# Minibinder design against a bacterial DUF1499 domain-containing protein

Target, a DUF1499 domain-containing protein: MLNACSGERPVLGVKDGLLTACPSSPNCVSSFAADERHGIAALAFRDDAEAAFSRLERVLRTRDDTRIVEKREGYLRVELRTTLFVDDGEFLLDRERQAIQVRSASRVGYSDLGKNRRRLEEIRRGFEAEAPSRGAGASGRDR

Starting binder: MLEELKNLLELARERKISPAEFNKRFFKIWDKFEKAEAEGKKVDVTYDDMYEFYMLAYLIYNQ

Structure prediction before any mutation:
């Protein structure tokens, strides 16, 4: 008996400073992926890294579809729900690059019709809208 | 578009169309949806709806 909607929580996390690679299926995006199908930009920031990561946490907590299920220093894992399905999101603070590395993937299926990418871009917009770093370069910039 | 998707999914549940035929009809609706979204027109489905219908069809055909 097939039970595809029971979606067991996959084993994910950080290994050697990296998030889990995307599988071959197109229902995954990652800022560590080099190919266009799976690639997505990390969440860049210009302020204090800890402040940026806390800001991301606040953005995630405002989303109705998102539940933080794992929180460690510099790492967040979330479940991202629709009515019938759960997707997984991961966020890893990268102080060296002044960015938060991201991964979002469906648990089942082959194509996600761009769902994981669209959701991360929504999160990016929220993260950028809350950023104090607008105009961080004080000299010569006021917009 | 919602009613078209519901009818299409019922055909899949009833095994009255192949996965290939489902895909053909689904992506015709998807193209209309994307065009309407780009033009700012109101539609009765969301991206989430399209996602869930496609994922449900995947489950139907792959048991």
């Amino acid at each position: 008996m097939l039970n595809a909607c029971s979606g067991e929580r996959p084993v994910l996390g950080v290994k050697d400073g990296l998030l889990t690679a995307c599988p071959s299926s197109p229902n995954c995006v990652s800022s560590f992926a080099a190919d266009e199908r799976h690639g997505i930009a990390a969440l860049a920031f210009r302020d204090d890294a800890e402040a940026a990561f806390s800001r991301l946490e606040r953005v995630l907590r405002t989303r109705d579809d998102t539940r933080i299920v794992e929180k460690r220093e510099g790492y967040l894992r979330v479940e991202l729900r629709t009515t019938l399905f759960v997707d997984d999101g991961e966020f890893l603070l990268d102080r060296e690059r002044q960015a938060i590395q991201v991964r979002s993937a469906s648990r089942v299926g082959y194509s996600d019709l761009g769902k994981n990418r669209r959701r991360l871009e929504e999160i990016r917009r929220g993260f950028e809208a809350e950023a104090p770093s607008r105009g961080a370069g004080a000299s010569g910039r006021d917009r | 578009m919602l009613e078209e998707l519901k009818n299409l999914l019922e055909l899949a549940r009833e095994r009255k169309i192949s996965p290939a035929e489902f895909n053909k009809r689904f992506f015709k609706i998807w193209d209309k949806f994307e065009k309407a979204e780009a033009e700012g027109k109101k539609v009765d489905v969301t991206y989430d709806d399209m996602y869930e219908f496609y994922m449900l069809a995947y489950l139907i055909y792959n048991q």

However plausible they seem, all structures and binding effects here are predictions, not measurements.

## Step 1: Tyr51Met + Leu56Phe

Q: For predicted binding, is the binder's Tyr51Met + Leu56Phe variant an upgrade or a downgrade on the reference, the best design so far?

A: A large downgrade, with no reliable pose. Tyr51, on the binder's third helix, hydrogen-bonds to target Asp87 and Ser106 and packs against Thr82, Asp112 and Lys115. Methionine lacks its ring and hydroxyl. Phenylalanine also adds bulk where binder Leu56 meets target Leu84 and Phe85, so either substitution could be responsible.

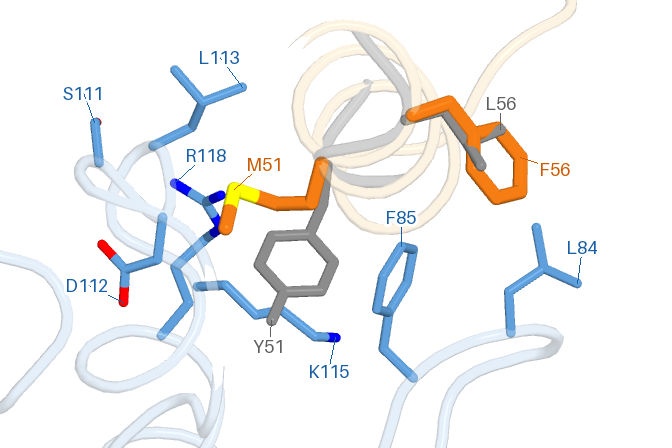
Tyr51Met + Leu56Phe on the earlier pose near target Leu84, Phe85, Asp112 and Lys115, with old side chains gray, new ones orange and target residues blue. In every panel, a dashed line is a polar contact in that particular model; some don't hold up in repeat predictions, and the text doesn't count them.

## Step 2: Glu52Gln

Q: What verdict would you give Glu52Gln for predicted binding?

A: Strongly unfavourable; binding falls, and the pose is uncertain. Binder Glu52 lies along the target loop from Thr82 to Phe85, hydrogen-bonding to Thr82 and the backbone of Thr83 and Leu84. Glutamine has a similar shape but is neutral, suggesting that this loop prefers a carboxylate.

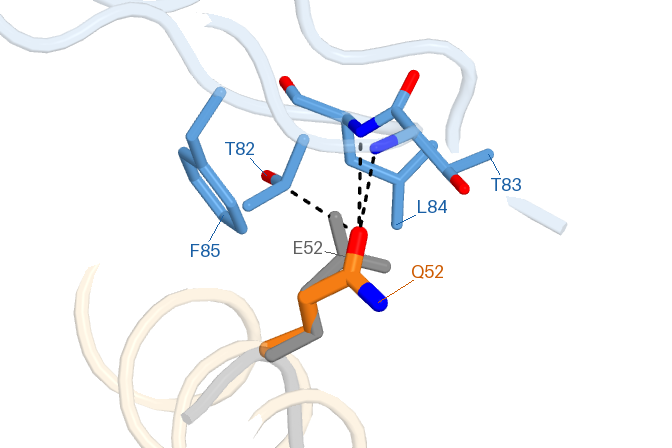
Glu52Gln beside target Thr82, Thr83, Leu84 and Phe85.

## Step 3: Tyr47Phe

Q: Is modelled binding tighter, looser or the same with Tyr47Phe?

A: Tighter. Binder Tyr47, on the third helix, rests against target Arg118; phenylalanine also reaches Leu113 and Lys115. Binder Glu37 gains a salt bridge to target Arg118 too. Without the hydroxyl, the ring may settle better among the nonpolar parts of these side chains. This variant becomes the reference.

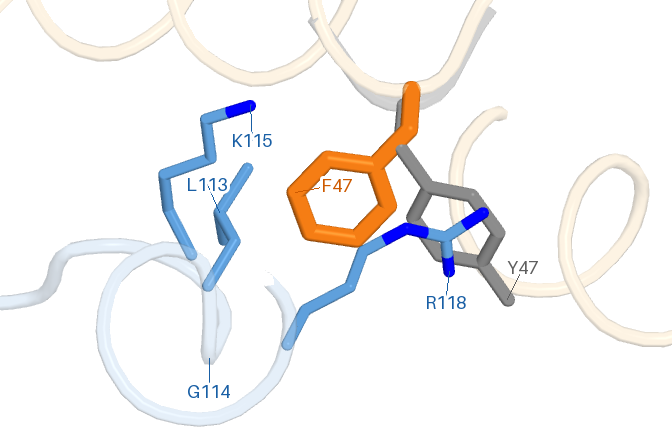
Tyr47Phe beside target Leu113, Lys115 and Arg118.

## Step 4: Phe47Leu

Q: Does predicted binding survive Phe47Leu intact?

A: No, it weakens. Leucine keeps the contact with target Arg118 but loses Leu113 and Lys115. Being hydrophobic is apparently not enough without the ring's reach and flat face. The binder keeps Phe47.

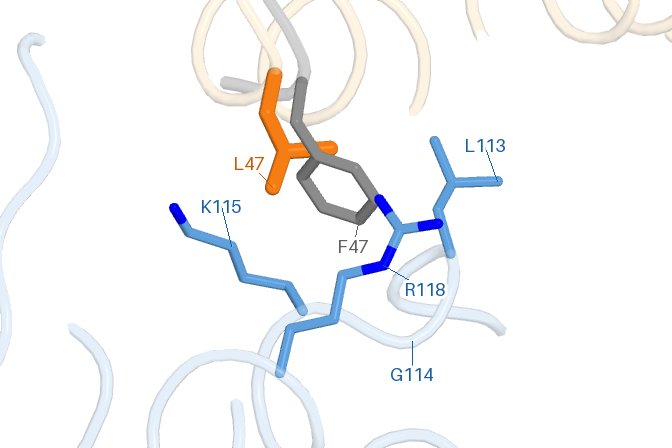
Phe47Leu beside target Leu113, Lys115 and Arg118.

## Step 5: Tyr51Lys + Leu56Trp

Q: How should Tyr51Lys + Leu56Trp rank against the reference in predicted binding?

A: Far below it, with no dependable pose. Lysine replaces the ring and hydroxyl of binder Tyr51 with a positive charge near target Lys115. Tryptophan may crowd target Leu2, Leu84 and Phe85, which binder Leu56 touches in the reference. The two effects cannot be separated.

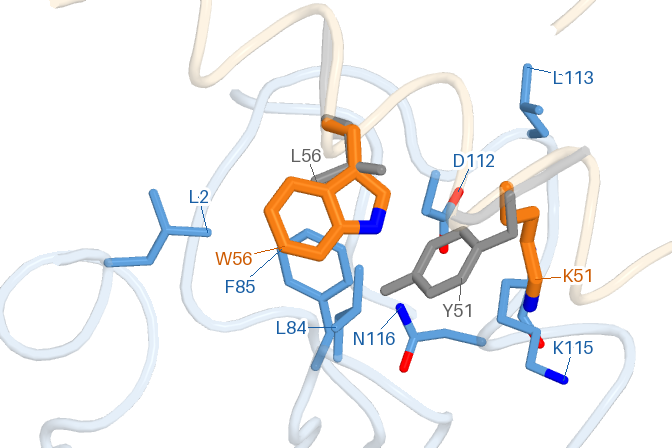
Tyr51Lys + Leu56Trp on the earlier pose near target Leu2, Leu84, Phe85 and Lys115.

## Step 6: Glu52Leu

Q: Is Glu52Leu a predicted upgrade or downgrade for binding?

A: A downgrade. Leucine packs against target Thr83 and Leu84 but cannot replace glutamate's hydrogen bonds. Binder Tyr51 also loses its bonds to target Asp87 and Ser106, and binder Met55 leaves target Val108. Position 52 seems to help seat its neighbours.

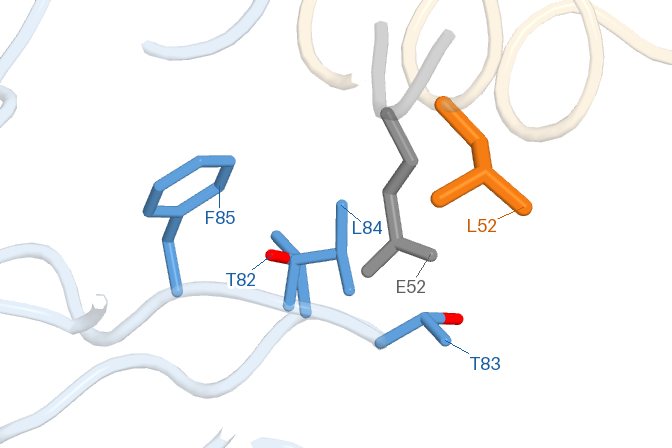
Glu52Leu beside target Thr82, Thr83, Leu84 and Phe85.

## Step 7: Glu52Ser

Q: What is your verdict on Glu52Ser for modelled binding?

A: Unfavourable; binding goes down. Serine only grazes target Thr82 and Phe85, and is probably too short to bond with the loop. Binder Tyr51 loses its hydrogen bond to target Asp87, and binder Leu56 slips off target Phe85.

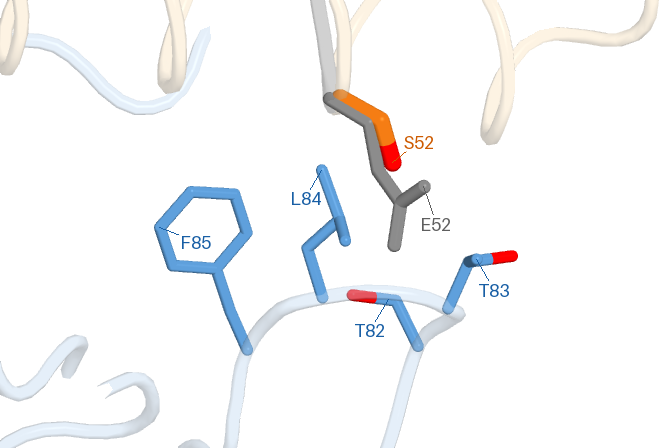
Glu52Ser beside target Thr82, Thr83, Leu84 and Phe85.

## Step 8: Phe26Ser + Glu37Asp

Q: Does Phe26Ser + Glu37Asp give tighter, looser or the same predicted binding?

A: Looser. Both positions lie on the binder's second helix. Serine gives up the ring's packing on target Leu113, which binder Phe27 also stops touching. Aspartate, shorter than glutamate, loses the salt bridge to target Arg118. Either loss could matter.

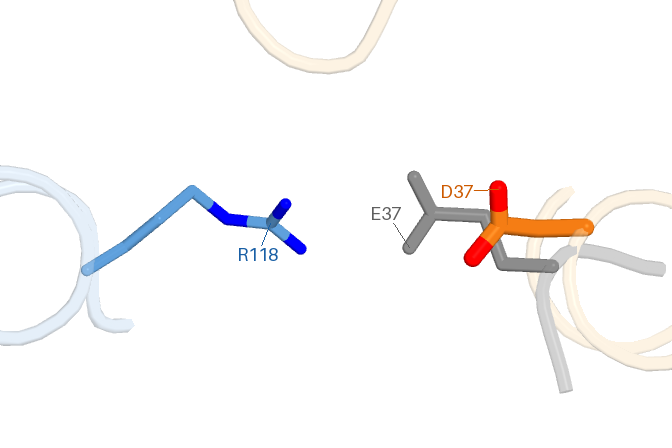
Glu37Asp with target Arg118.

## Step 9: Gly40Lys + Tyr51Glu

Q: Is binding expected to survive Gly40Lys + Tyr51Glu intact?

A: No, it weakens sharply, and the pose becomes unreliable. Gly40 sits in a binder loop without lasting target contact, though replacing it could affect the fold. Glutamate at 51 removes the ring and puts negative charge near target Asp87 and Asp112. That is the likelier cause, but this pair cannot establish it.

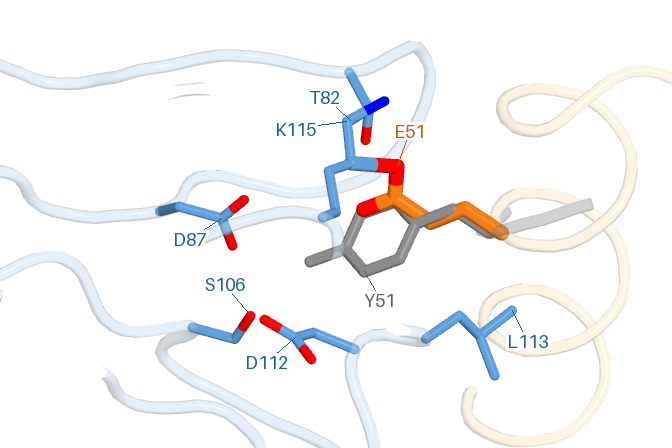
Tyr51Glu near target Asp87, Ser106, Asp112 and Lys115.

## Step 10: Glu37Asn + Glu52Gln

Q: Where should Glu37Asn + Glu52Gln rank against the reference in modelled binding?

A: Far below. Neutral asparagine loses the salt bridge to target Arg118. Glutamine keeps the hydrogen bonds to target Thr82 and the Thr83 and Leu84 backbone, so its contacts explain little. Glu52Gln also fares badly alone in step 2, which suggests that the charge itself matters.

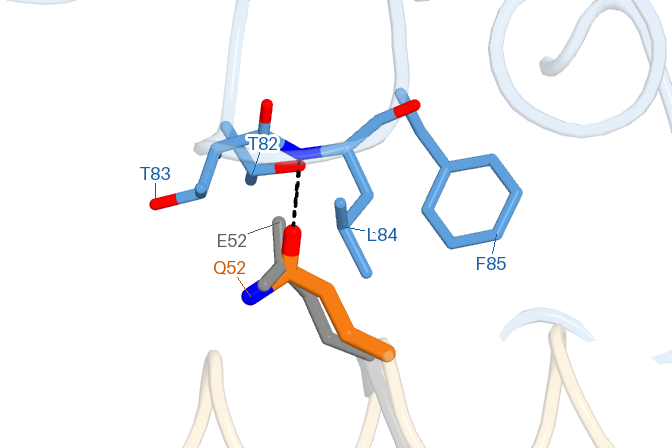
Glu52Gln with target Thr82, Thr83, Leu84 and Phe85.

## Step 11: Glu52Asp

Q: For predicted binding, is Glu52Asp an upgrade or a downgrade?

A: An upgrade. Aspartate keeps the charge, the hydrogen bonds to target Thr82 and the Thr83 and Leu84 backbone, and the packing on Leu84 and Phe85. It adds no contact to explain the gain, but a shorter, less flexible side chain may hold the carboxylate in place more easily. Asp52 joins Phe47 in the reference.

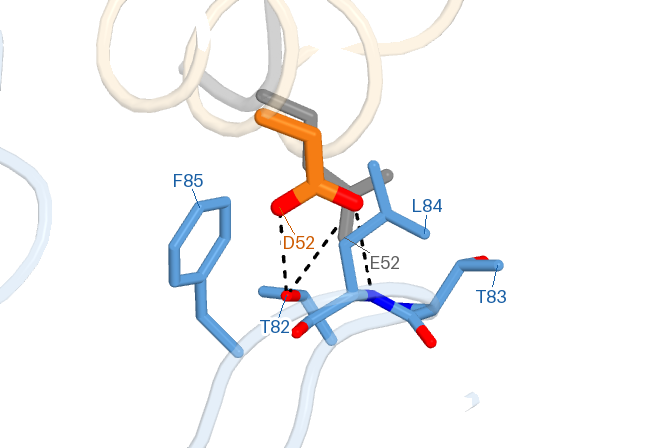
Glu52Asp beside target Thr82, Thr83, Leu84 and Phe85.

## Step 12: Phe27Leu + Asp52Ala

Q: What verdict would you give Phe27Leu + Asp52Ala for expected binding?

A: Strongly unfavourable; binding drops. Leucine loses the ring's contact with target Leu113, and alanine lets go of the Thr82 loop. Binder Asp48 leaves target Thr82, and binder Tyr51 loses its bonds to target Asp87 and Ser106. New packing of binder Tyr54 on target Ser111 does not compensate. The pattern resembles step 6, though both substitutions may contribute.

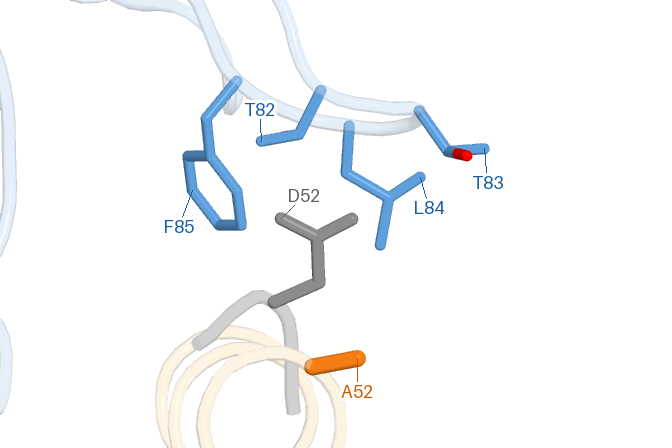
Asp52Ala beside target Thr82, Thr83, Leu84 and Phe85.

## Step 13: Met55Gln + Tyr58Trp

Q: Is computed binding tighter, looser or the same with Met55Gln + Tyr58Trp?

A: Tighter. On the binder's third helix, Met55 packs against target Phe85, Val108 and Gly109. Glutamine keeps the Phe85 contact and trades the others for a hydrogen bond to the Val108 backbone. At 58, tyrosine rests on target Gly109, while the broader tryptophan covers Val108 too. The exposed loop plausibly suits both an amide and a flat ring. Neither earns the credit alone, and both enter the reference.

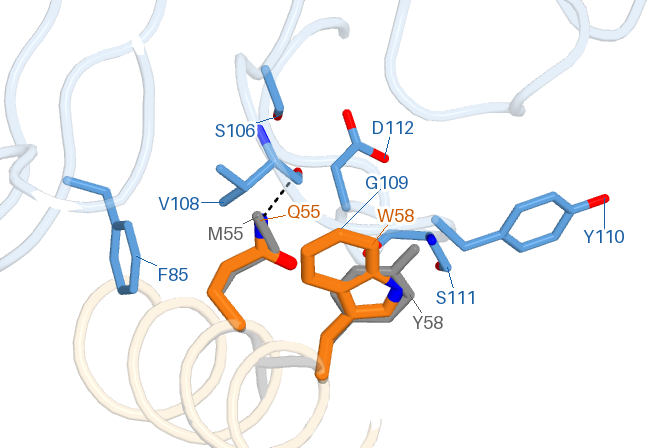
Met55Gln + Tyr58Trp beside target Phe85, Val108 and Gly109.

## Step 14: Asp52Ile + Gln55Tyr

Q: Does modelled binding come through Asp52Ile + Gln55Tyr intact?

A: No, it weakens greatly, leaving no trustworthy pose. Isoleucine cannot make aspartate's hydrogen bonds to target Thr82 and the Leu84 backbone. Tyrosine replaces the amide bonded to the target's Val108 backbone with a bulky ring. Either change might unseat the helix.

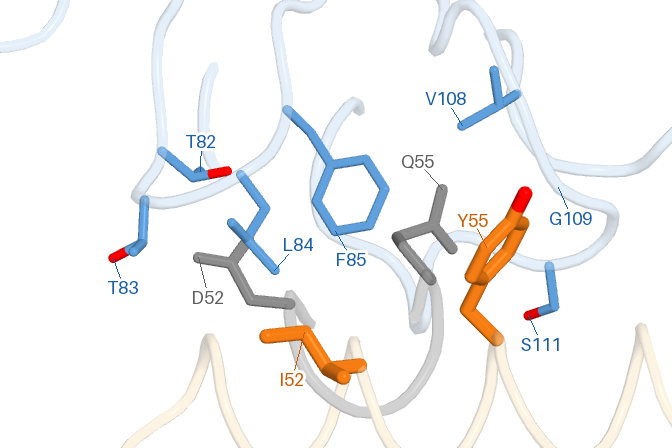
Asp52Ile + Gln55Tyr near target Thr82, Leu84, Phe85 and Val108.

## Step 15: Trp30Leu

Q: How should Trp30Leu rank against the reference in predicted binding?

A: About level. Binder Trp30, on the second helix, packs against target Leu113, which leucine only brushes. Binder Phe26, Phe27, Phe47 and Tyr54 may cover that residue well enough. The reference keeps Trp30.

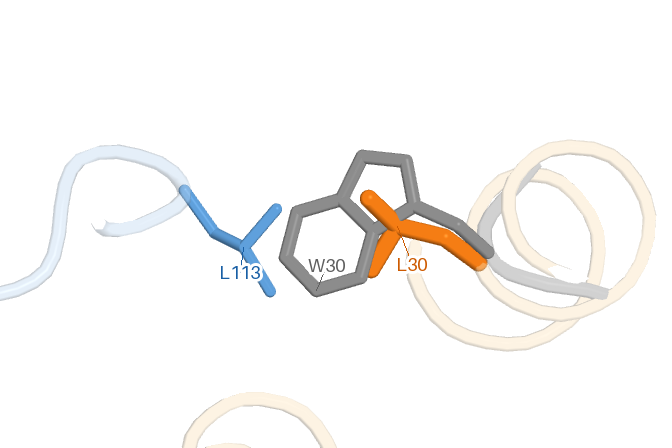
Trp30Leu beside target Leu113.

## Step 16: Leu59Ile

Q: Is Leu59Ile an upgrade or a downgrade in expected binding?

A: Neither; a sideways move. Near the end of the binder's third helix, isoleucine keeps leucine's contact with target Phe85 and adds one with Leu2, without clear benefit. This spot seems to accept either hydrophobic shape. Leu59 stays.

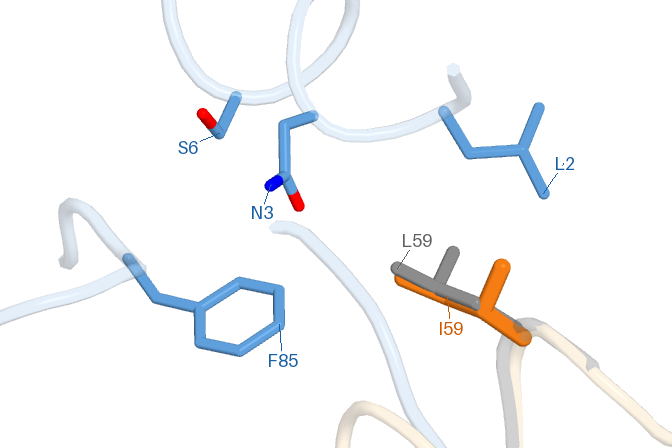
Leu59Ile near target Leu2 and Phe85.

## The final design and what the target wants

The best design carries Tyr47Phe + Glu52Asp + Met55Gln + Tyr58Trp. It is predicted to bind far better than the start, with a confidently modelled interface.

Final binder: MLEELKNLLELARERKISPAEFNKRFFKIWDKFEKAEAEGKKVDVTFDDMYDFYQLAWLIYNQ

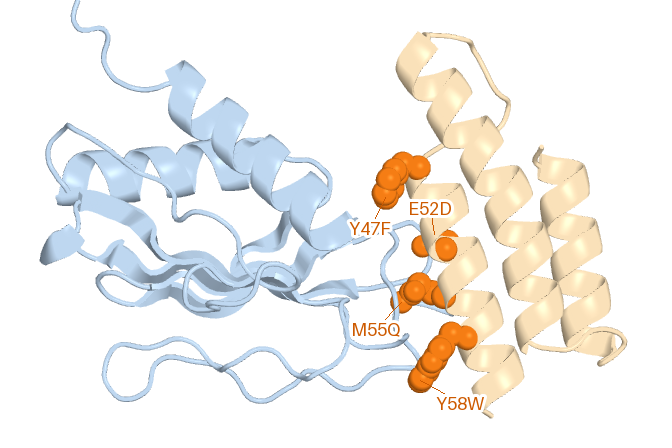
The final complex, with the target pale blue, the binder pale orange and side chains that differ from the start as orange spheres.

The predictions favour an interface carried by the binder's third helix. Position 52 wants a carboxylate against the target's Thr82 loop, with aspartate ahead of glutamate. Position 47 prefers phenylalanine to tyrosine or leucine against target Leu113, Lys115 and Arg118. Gln55 and Trp58, as a pair, suit target Val108 and Gly109. Tyr51 appears worth keeping for its bonds to target Asp87 and Ser106, although it is only ever replaced alongside another residue.

The favoured design also sets binder Phe26, Phe27 and Tyr54 on target Leu113, and binder Leu56 on target Leu84 and Phe85. Binder Glu37 and Asp48 form salt bridges with target Arg118 and Lys115, respectively. Position 30 tolerates leucine, and 59 isoleucine.

Above all, the predictions argue against a neutral residue at 52. On the weaker evidence of paired substitutions, they also discourage replacing Tyr51, putting large rings at 55 or 56, shrinking Phe26 or Phe27, and shortening or neutralising Glu37.